# Fitting a helical minibinder to a DUF86 protein

The site on this DUF86 domain-containing protein, from unclassified Comamonadaceae, is a largely helical surface where aliphatic, methionine and aromatic side chains lie among charged and polar ones. The chemical problem is to cover the greasy parts closely without crowding them or cutting polar groups off from water.

Target sequence: MKSSRVADGLDHMLEAAQQAYVYVEGLAQEDFEEDKRAKQAVILNLIIIGEEATKLLKDEEAFVNQQPEIAWRGMKGMRNRIA

Starting binder, 78 residues: MSKKEEEEIIKETAKALKRFITMLDIYGNLGIFQPSSMTPEEWKKKIDRELDKAAFIHLKAFIKFFKLMLKKEKEANQ

Predicted starting complex, target first:
Amino acid sequence: MKSSRVADGLDHMLEAAQQAYVYVEGLAQEDFEEDKRAKQAVILNLIIIGEEATKLLKDEEAFVNQQPEIAWRGMKGMRNRIA
Amino acid sequence: MSKKEEEEIIKETAKALKRFITMLDIYGNLGIFQPSSMTPEEWKKKIDRELDKAAFIHLKAFIKFFKLMLKKEKEANQ
Repeated sequence: MKSSRVADGLDHMLEAAQQAYVYVEGLAQEDFEEDKRAKQAVILNLIIIGEEATKLLKDEEAFVNQQPEIAWRGMKGMRNRIA
Repeated sequence: MSKKEEEEIIKETAKALKRFITMLDIYGNLGIFQPSSMTPEEWKKKIDRELDKAAFIHLKAFIKFFKLMLKKEKEANQ
């Protein structure tokens, strides 16, 4: 179960990134800029990614330390963007 | 996939994430970063566009990165 916690977290983060990309890929930039619902959907999925990164930082530090170039703590802060 | 290719995905993701975080910081502090050659409206419009562009790059990099990390984690459990 312990290695599945990292895999489960990564799977959730991947699903959220893919869901966010669906909202962005389907729109031209000007359309996205004026689409409050698409912006809110992207924000929600970035919050999910940030919360999963927070769990990894707390519970799976060995995994996080394998990739020190990645701003894992910065993922936590992504939720602050407001559409 | 080679170790070199994996390192490139990680570096691309680190770079894209830093860029996105930087754009978020500029967006939250528009007045501080505003160049004297632009009106506040011109500056905000420019930063809004740059943030949207960074979101595309950052999300694409995340997808590649999380796919790679998930693959490596599943292989380590076999």

The binder meets the target through two helices. Each candidate applies mutations to the current lead, initially the starting binder, and is compared with it. Every structure here is computed rather than measured, as is every gain, loss or neutral effect.

## p.Phe65Met

With p.Phe65Met, predicted affinity falls sharply. Binder Phe65, in helix 2, rests against target Ile70 and Trp72. Methionine keeps Ile70 and reaches Met75 but loses Trp72, while binder Thr13 and Met69 each lose a partner. A flexible chain seems a poor substitute for a flat ring beside the target's tryptophan.

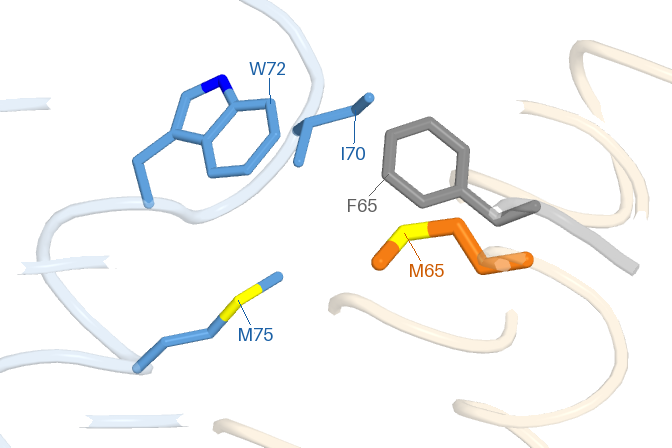
The p.Phe65Met site with target Ile70, Trp72 and Met75, showing the old side chain in gray, the new in orange and target residues in blue. The close-ups each come from a single predicted structure, whose polar contacts are dashed; the description keeps to bonds found in a majority of the models.

## p.Arg49Val + p.Met69Ala

This pair is predicted to be severely damaging. In helix 2 of the lead, Arg49 lies against target Glu33, and Met69 against target Leu10, Phe63 and Gln67. The candidate has no reliable binding pose. Both side chains shrink, and alanine could leave a hydrophobic patch uncovered, but their effects cannot be separated.

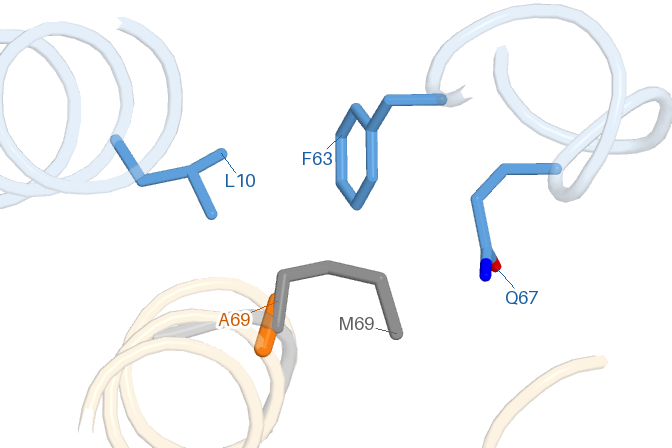
The p.Met69Ala site with target Leu10, Phe63 and Gln67.

## p.Leu24Met + p.Glu73Met

Predicted affinity falls with p.Leu24Met + p.Glu73Met. In binder helix 1, residue 24 trades target Met78 for Gly77 and Arg81. In helix 2, residue 73 keeps target Val6 but loses Ala7. The methionines appear to shift the packing without improving it, and either could be responsible.

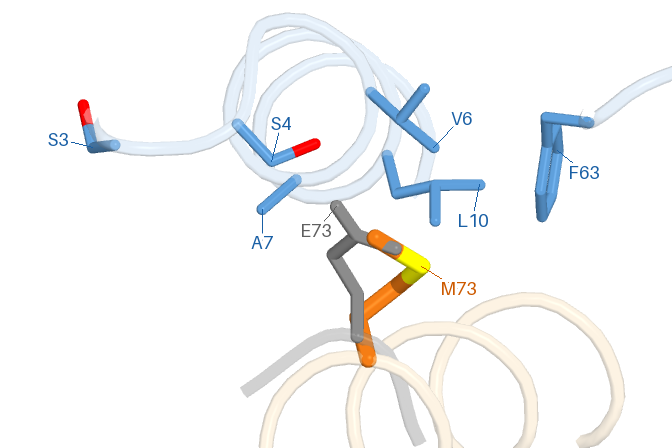
The p.Glu73Met site with target Ser3, Ser4, Val6, Ala7, Leu10 and Phe63.

## p.Arg49His + p.Lys60Arg

These mutations are predicted to be tolerated, with no clear gain. Binder His49 stays against target Glu33 and adds a hydrogen bond to it, while binder Arg60 lies on target Tyr21 as the lysine does. Binder Asp52 loses target Phe32. Both replacements remain polar and keep their partners, which may explain the even result. The lead is unchanged.

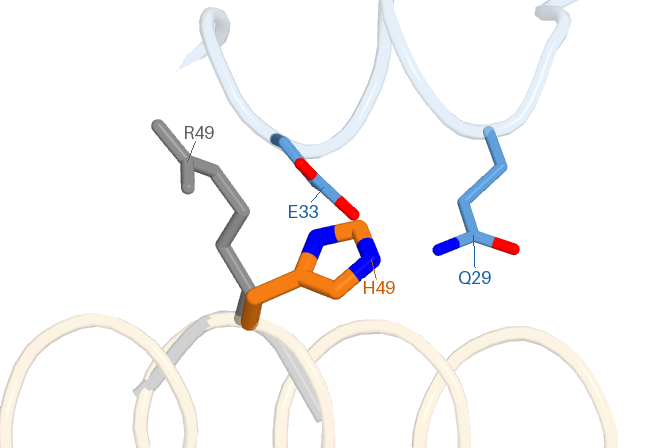
The p.Arg49His site with target Gln29 and Glu33, the old binder laid onto the new pose.

## p.Asn77Ser

Predicted affinity holds steady with p.Asn77Ser. Near the end of binder helix 2, Asn77 hydrogen-bonds to target Ser3, whereas the shorter serine finds no lasting partner. A peripheral hydrogen bond probably contributes little when water can replace it. The lead keeps asparagine.

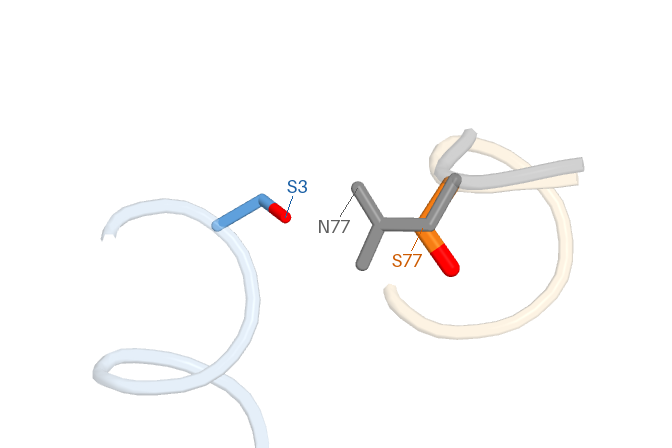
The p.Asn77Ser site with target Ser3.

## p.Arg49Tyr + p.Met69Leu

A large predicted loss follows p.Arg49Tyr + p.Met69Leu. No dependable pose remains to show how the binder's new residues meet target Glu33 or the Leu10, Phe63 and Gln67 patch. Leucine is hydrophobic, but its branched shape may not fit where methionine does. The tyrosine could equally be at fault.

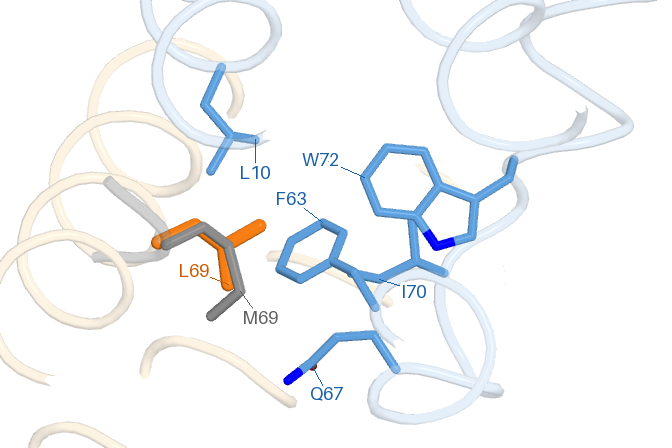
The p.Met69Leu site with target Leu10, Phe63, Gln67, Ile70 and Trp72.

## p.Leu17Ile + p.Phe66Leu

The prediction for this pair is a steep fall in affinity. In the lead, helix 1 Leu17 touches target Ala71 and Met75, and helix 2 Phe66 touches target Met13, Leu14 and Ile49. The candidate cannot be placed with confidence. Moving a branch toward the backbone and removing a ring both preserve hydrophobicity, so shape probably matters at one or both of these central positions.

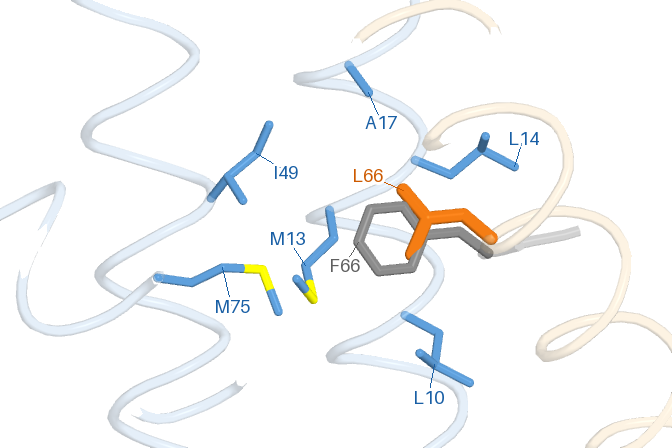
The p.Phe66Leu site with target Leu10, Met13, Leu14, Ala17, Ile49 and Met75.

## p.Lys60Tyr + p.Phe65Tyr

Together, these tyrosines are predicted to be highly damaging. Binder Lys60 ordinarily lies on target Tyr21, and binder Phe65 on target Ile70 and Trp72, but the candidate's pose is uncertain. Tyr65 retains the ring yet adds a hydroxyl that may be costly to bury. Added bulk at position 60 is another possible cause.

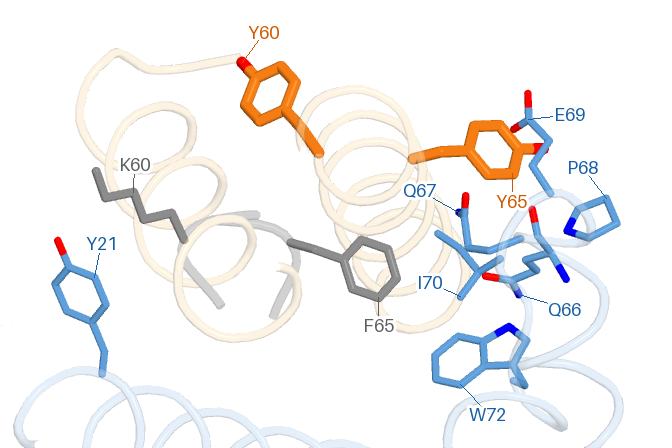
The p.Lys60Tyr + p.Phe65Tyr sites with target Tyr21, Gln66, Gln67, Pro68, Glu69, Ile70 and Trp72, the variant laid onto the earlier design's pose.

## p.Ala55Leu

This mutation is predicted to be advantageous. Binder Ala55, in helix 2, has no consistent contact with the target, while leucine reaches target Phe32 and Val42. The longer side chain appears to cover unused hydrophobic surface without displacing other contacts. This candidate becomes the current lead.

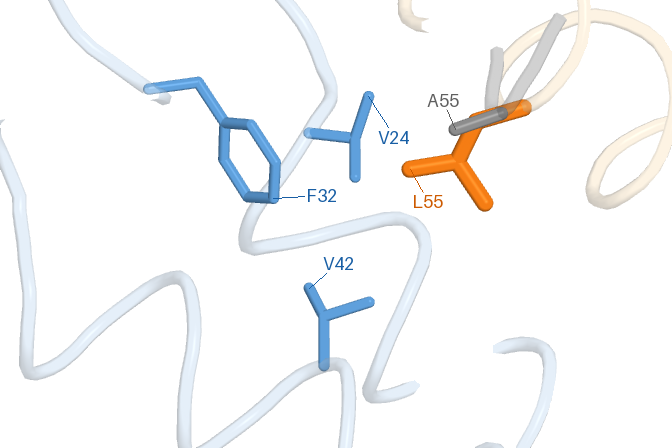
The p.Ala55Leu site with target Val24, Phe32 and Val42.

## p.Ile10Leu + p.Asp25Ser

With these helix 1 mutations, predicted affinity falls. Binder Ile10 sits against target Gln67, Glu69 and Ile70, whereas leucine only grazes Gln67. Binder Asp25 forms a salt bridge with target Arg81, which serine reduces to a hydrogen bond. Looser packing, the lost charge pair or both may outweigh the contacts gained elsewhere.

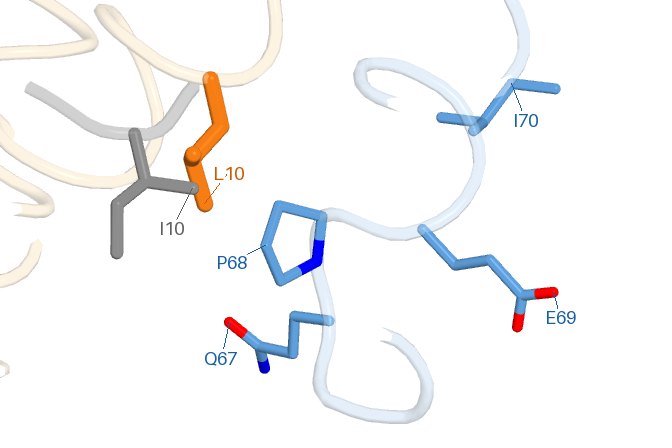
The p.Ile10Leu site with target Gln67, Pro68, Glu69 and Ile70.

## p.Ile10Phe + p.Met69His

Predicted affinity drops heavily with p.Ile10Phe + p.Met69His. Binder Phe10 keeps target Gln67 and Ile70 but loses Glu69. Binder His69 touches the same target residues as methionine: Leu10, Phe63 and Gln67. These modest changes do not explain so large a loss, though a polar imidazole may suit that mostly greasy patch poorly.

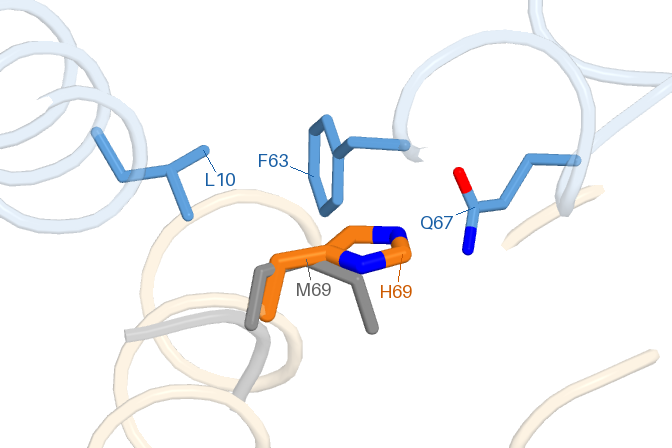
The p.Met69His site with target Leu10, Phe63 and Gln67.

## p.Ala14Ile + p.His58Asn

For this pair, predicted affinity rises strongly. In binder helix 1, Ala14 touches target Glu69 and Ile70, while isoleucine rests on Ile70 alone. In helix 2, His58 brushes target Leu46 and Met78, and asparagine brushes only Met78.

The surrounding packing also shifts. Binder Ile10 moves from target Glu69 and Ile70 to Pro68, binder Thr13 leaves Ile70, and binder Leu17 gains target Gly74 and Met78. Ile14 may cover Ile70 better, and the smaller Asn58 may ease the fit, but neither is tested alone. Both are carried forward in the new lead.

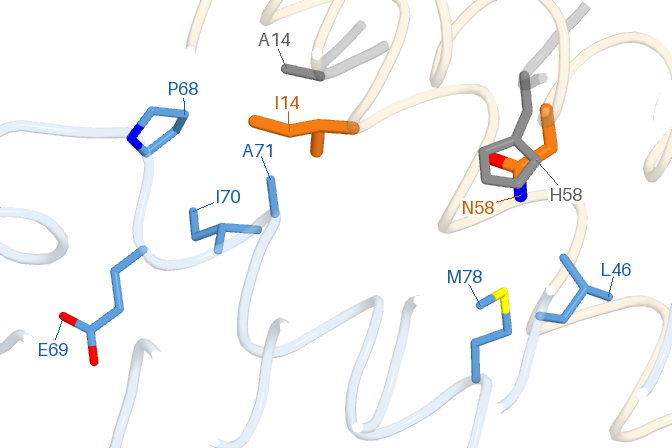
The p.Ala14Ile + p.His58Asn sites with target Leu46, Pro68, Glu69, Ile70, Ala71 and Met78.

## p.Leu59Met

On its own, p.Leu59Met is predicted to be strongly damaging. Binder Leu59, in helix 2, nestles against target Ala20, Tyr21 and Val24. Methionine keeps Ala20 but exchanges the others for Ala17 and Leu46, and binder Ile63 loses target Leu14. Leucine's compact fork appears to fit this spot better than a longer, unbranched chain.

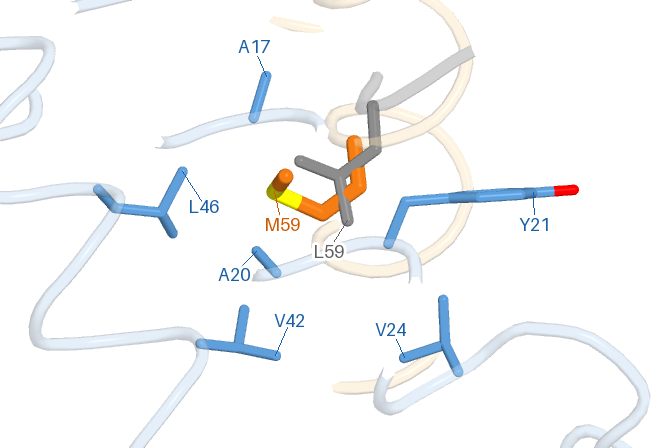
The p.Leu59Met site with target Ala17, Ala20, Tyr21, Val24, Val42 and Leu46.

## p.Asp52Phe

Predicted affinity is essentially unchanged by p.Asp52Phe. Asp52, in helix 2, has no steady target partner in the current lead, whereas phenylalanine reaches target Val24, Gln29 and Phe32. However, binder Leu55 swaps target Leu46 for Phe32, and binder Asp48 approaches the like-charged target Glu33. These shifts may cancel the added packing, and the mutation is not kept.

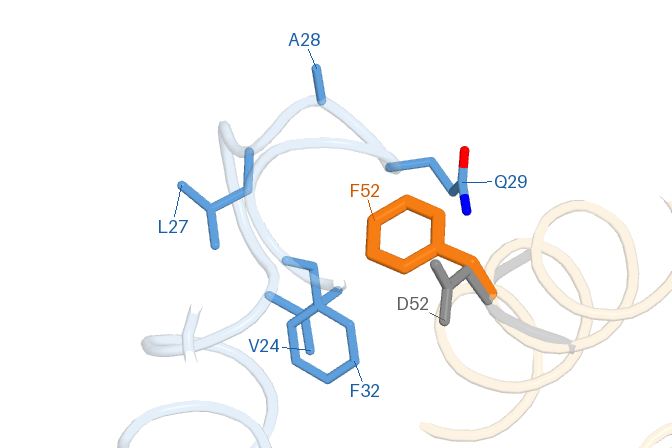
The p.Asp52Phe site with target Val24, Leu27, Ala28, Gln29 and Phe32.

## p.Ile10Trp

A large fall in affinity is predicted for p.Ile10Trp. Like isoleucine, the binder's tryptophan touches target Pro68, but binder Leu24 loses target Arg81 and binder Phe65 loses target Ala71. The bulky indole may disturb how the helices sit. Since the candidates with leucine and phenylalanine here also lose ground, the preference may concern isoleucine's shape as well as its size.

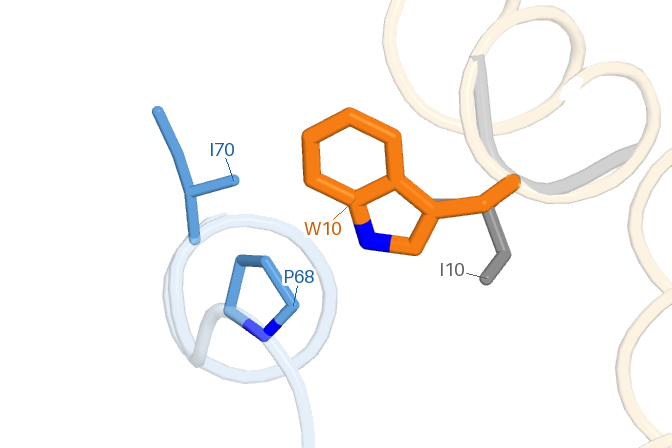
The p.Ile10Trp site with target Pro68 and Ile70.

## p.Phe33Tyr

The predicted effect of p.Phe33Tyr is neutral. This position lies in a binder loop, and neither ring makes lasting contact with the target, so the hydroxyl presumably has little to influence. The lead stays as it is.

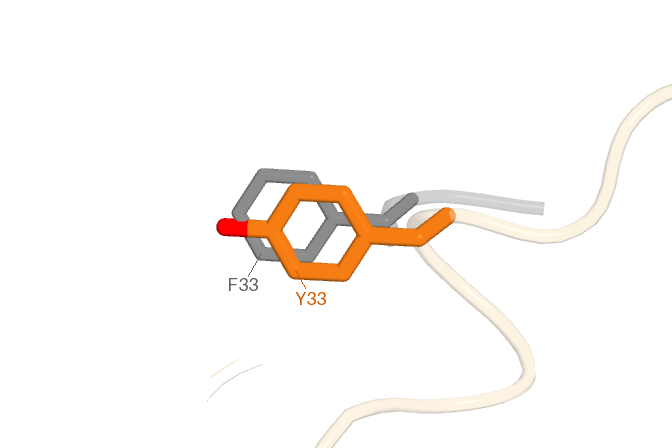
The p.Phe33Tyr site, with no target residue close enough to be drawn.

## p.Phe56Val

This mutation is predicted to be tolerated. Binder Phe56, in helix 2, lies on target Tyr21 and Val24, which valine scarcely reaches. Binder Asp52 and Leu55 pick up target Phe32, although Leu55 loses Val24. Either the ring contributes little or its neighbors compensate. With no gain, the lead retains phenylalanine.

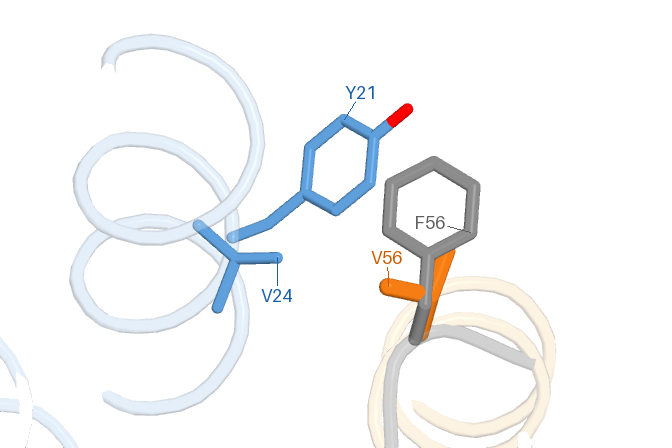
The p.Phe56Val site with target Tyr21 and Val24.

## p.Leu59Met + p.Phe65Gln

Predicted affinity falls steeply with this combination. In the lead, Leu59 meets target Ala20, Tyr21 and Val24, and Phe65 meets target Pro68, Ala71, Trp72 and Met75. The candidate yields no trustworthy pose. A polar amide probably suits the ring's nonpolar surroundings badly, but p.Leu59Met alone already causes a large predicted loss, so glutamine's share is unknown.

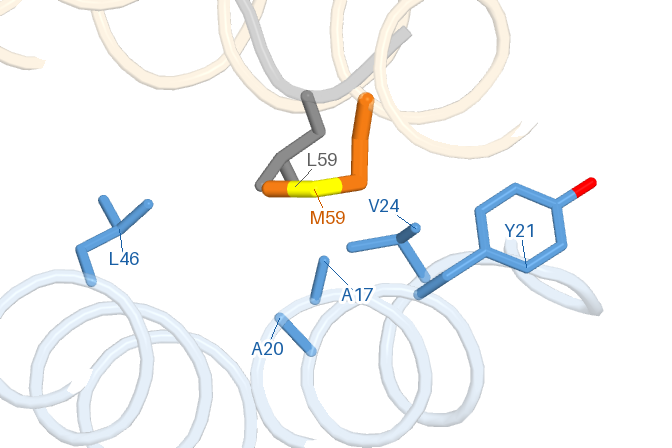
The p.Leu59Met site with target Ala17, Ala20, Tyr21, Val24 and Leu46.

## The resulting design

The best design carries p.Ala14Ile + p.Ala55Leu + p.His58Asn. Its interface is modelled with confidence, and its predicted affinity is far above that of the starting binder.

Final sequence: MSKKEEEEIIKETIKALKRFITMLDIYGNLGIFQPSSMTPEEWKKKIDRELDKALFINLKAFIKFFKLMLKKEKEANQ

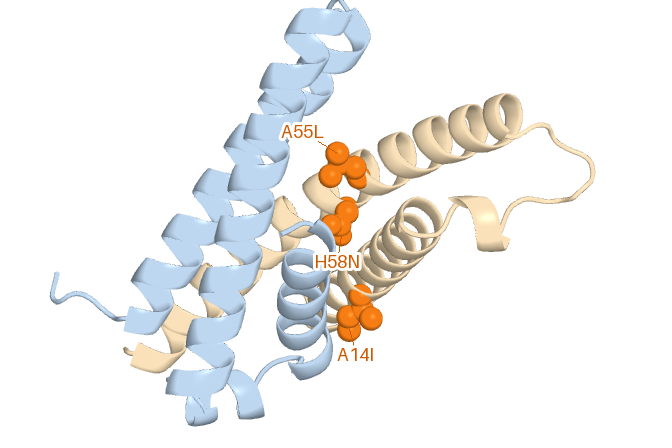
The whole final complex, with the target in pale blue, the binder in pale orange and side chains that differ from the start as orange spheres.

## What this target wants from a binder

The predictions favor closely fitted hydrophobic side chains along both binder helices. On helix 2, they favor leucine at 55, reaching target Val24, Val42 and Leu46; leucine at 59, against target Ala20, Tyr21 and Val24; and phenylalanine at 65, beside target Trp72. Binder Phe66 and Met69 also appear worth keeping, though they are only changed in pairs. Binder Phe62, Ile63 and Leu70 complete this face but are untested.

On helix 1, the favored arrangement places Ile10 on target Pro68 and Ile14 on target Ile70, the latter accompanied by Asn58 in helix 2. Binder Leu17, Phe20, Ile21 and Leu24 cover the target stretch from Ala71 to Ile82, and binder Asp25 supplies a salt bridge to target Arg81, although their separate contributions are unresolved.

The predictions argue against methionine at binder positions 59 and 65, against a bulky ring at 10 and, less certainly, against polar groups at 65 and 69. Binder positions 33, 52, 56 and 77 accept the replacements tried, as do His49 and Arg60 together, but none brings a gain. Overall, the predictions favor covering unused nonpolar surface while preserving the side-chain shapes that already fit.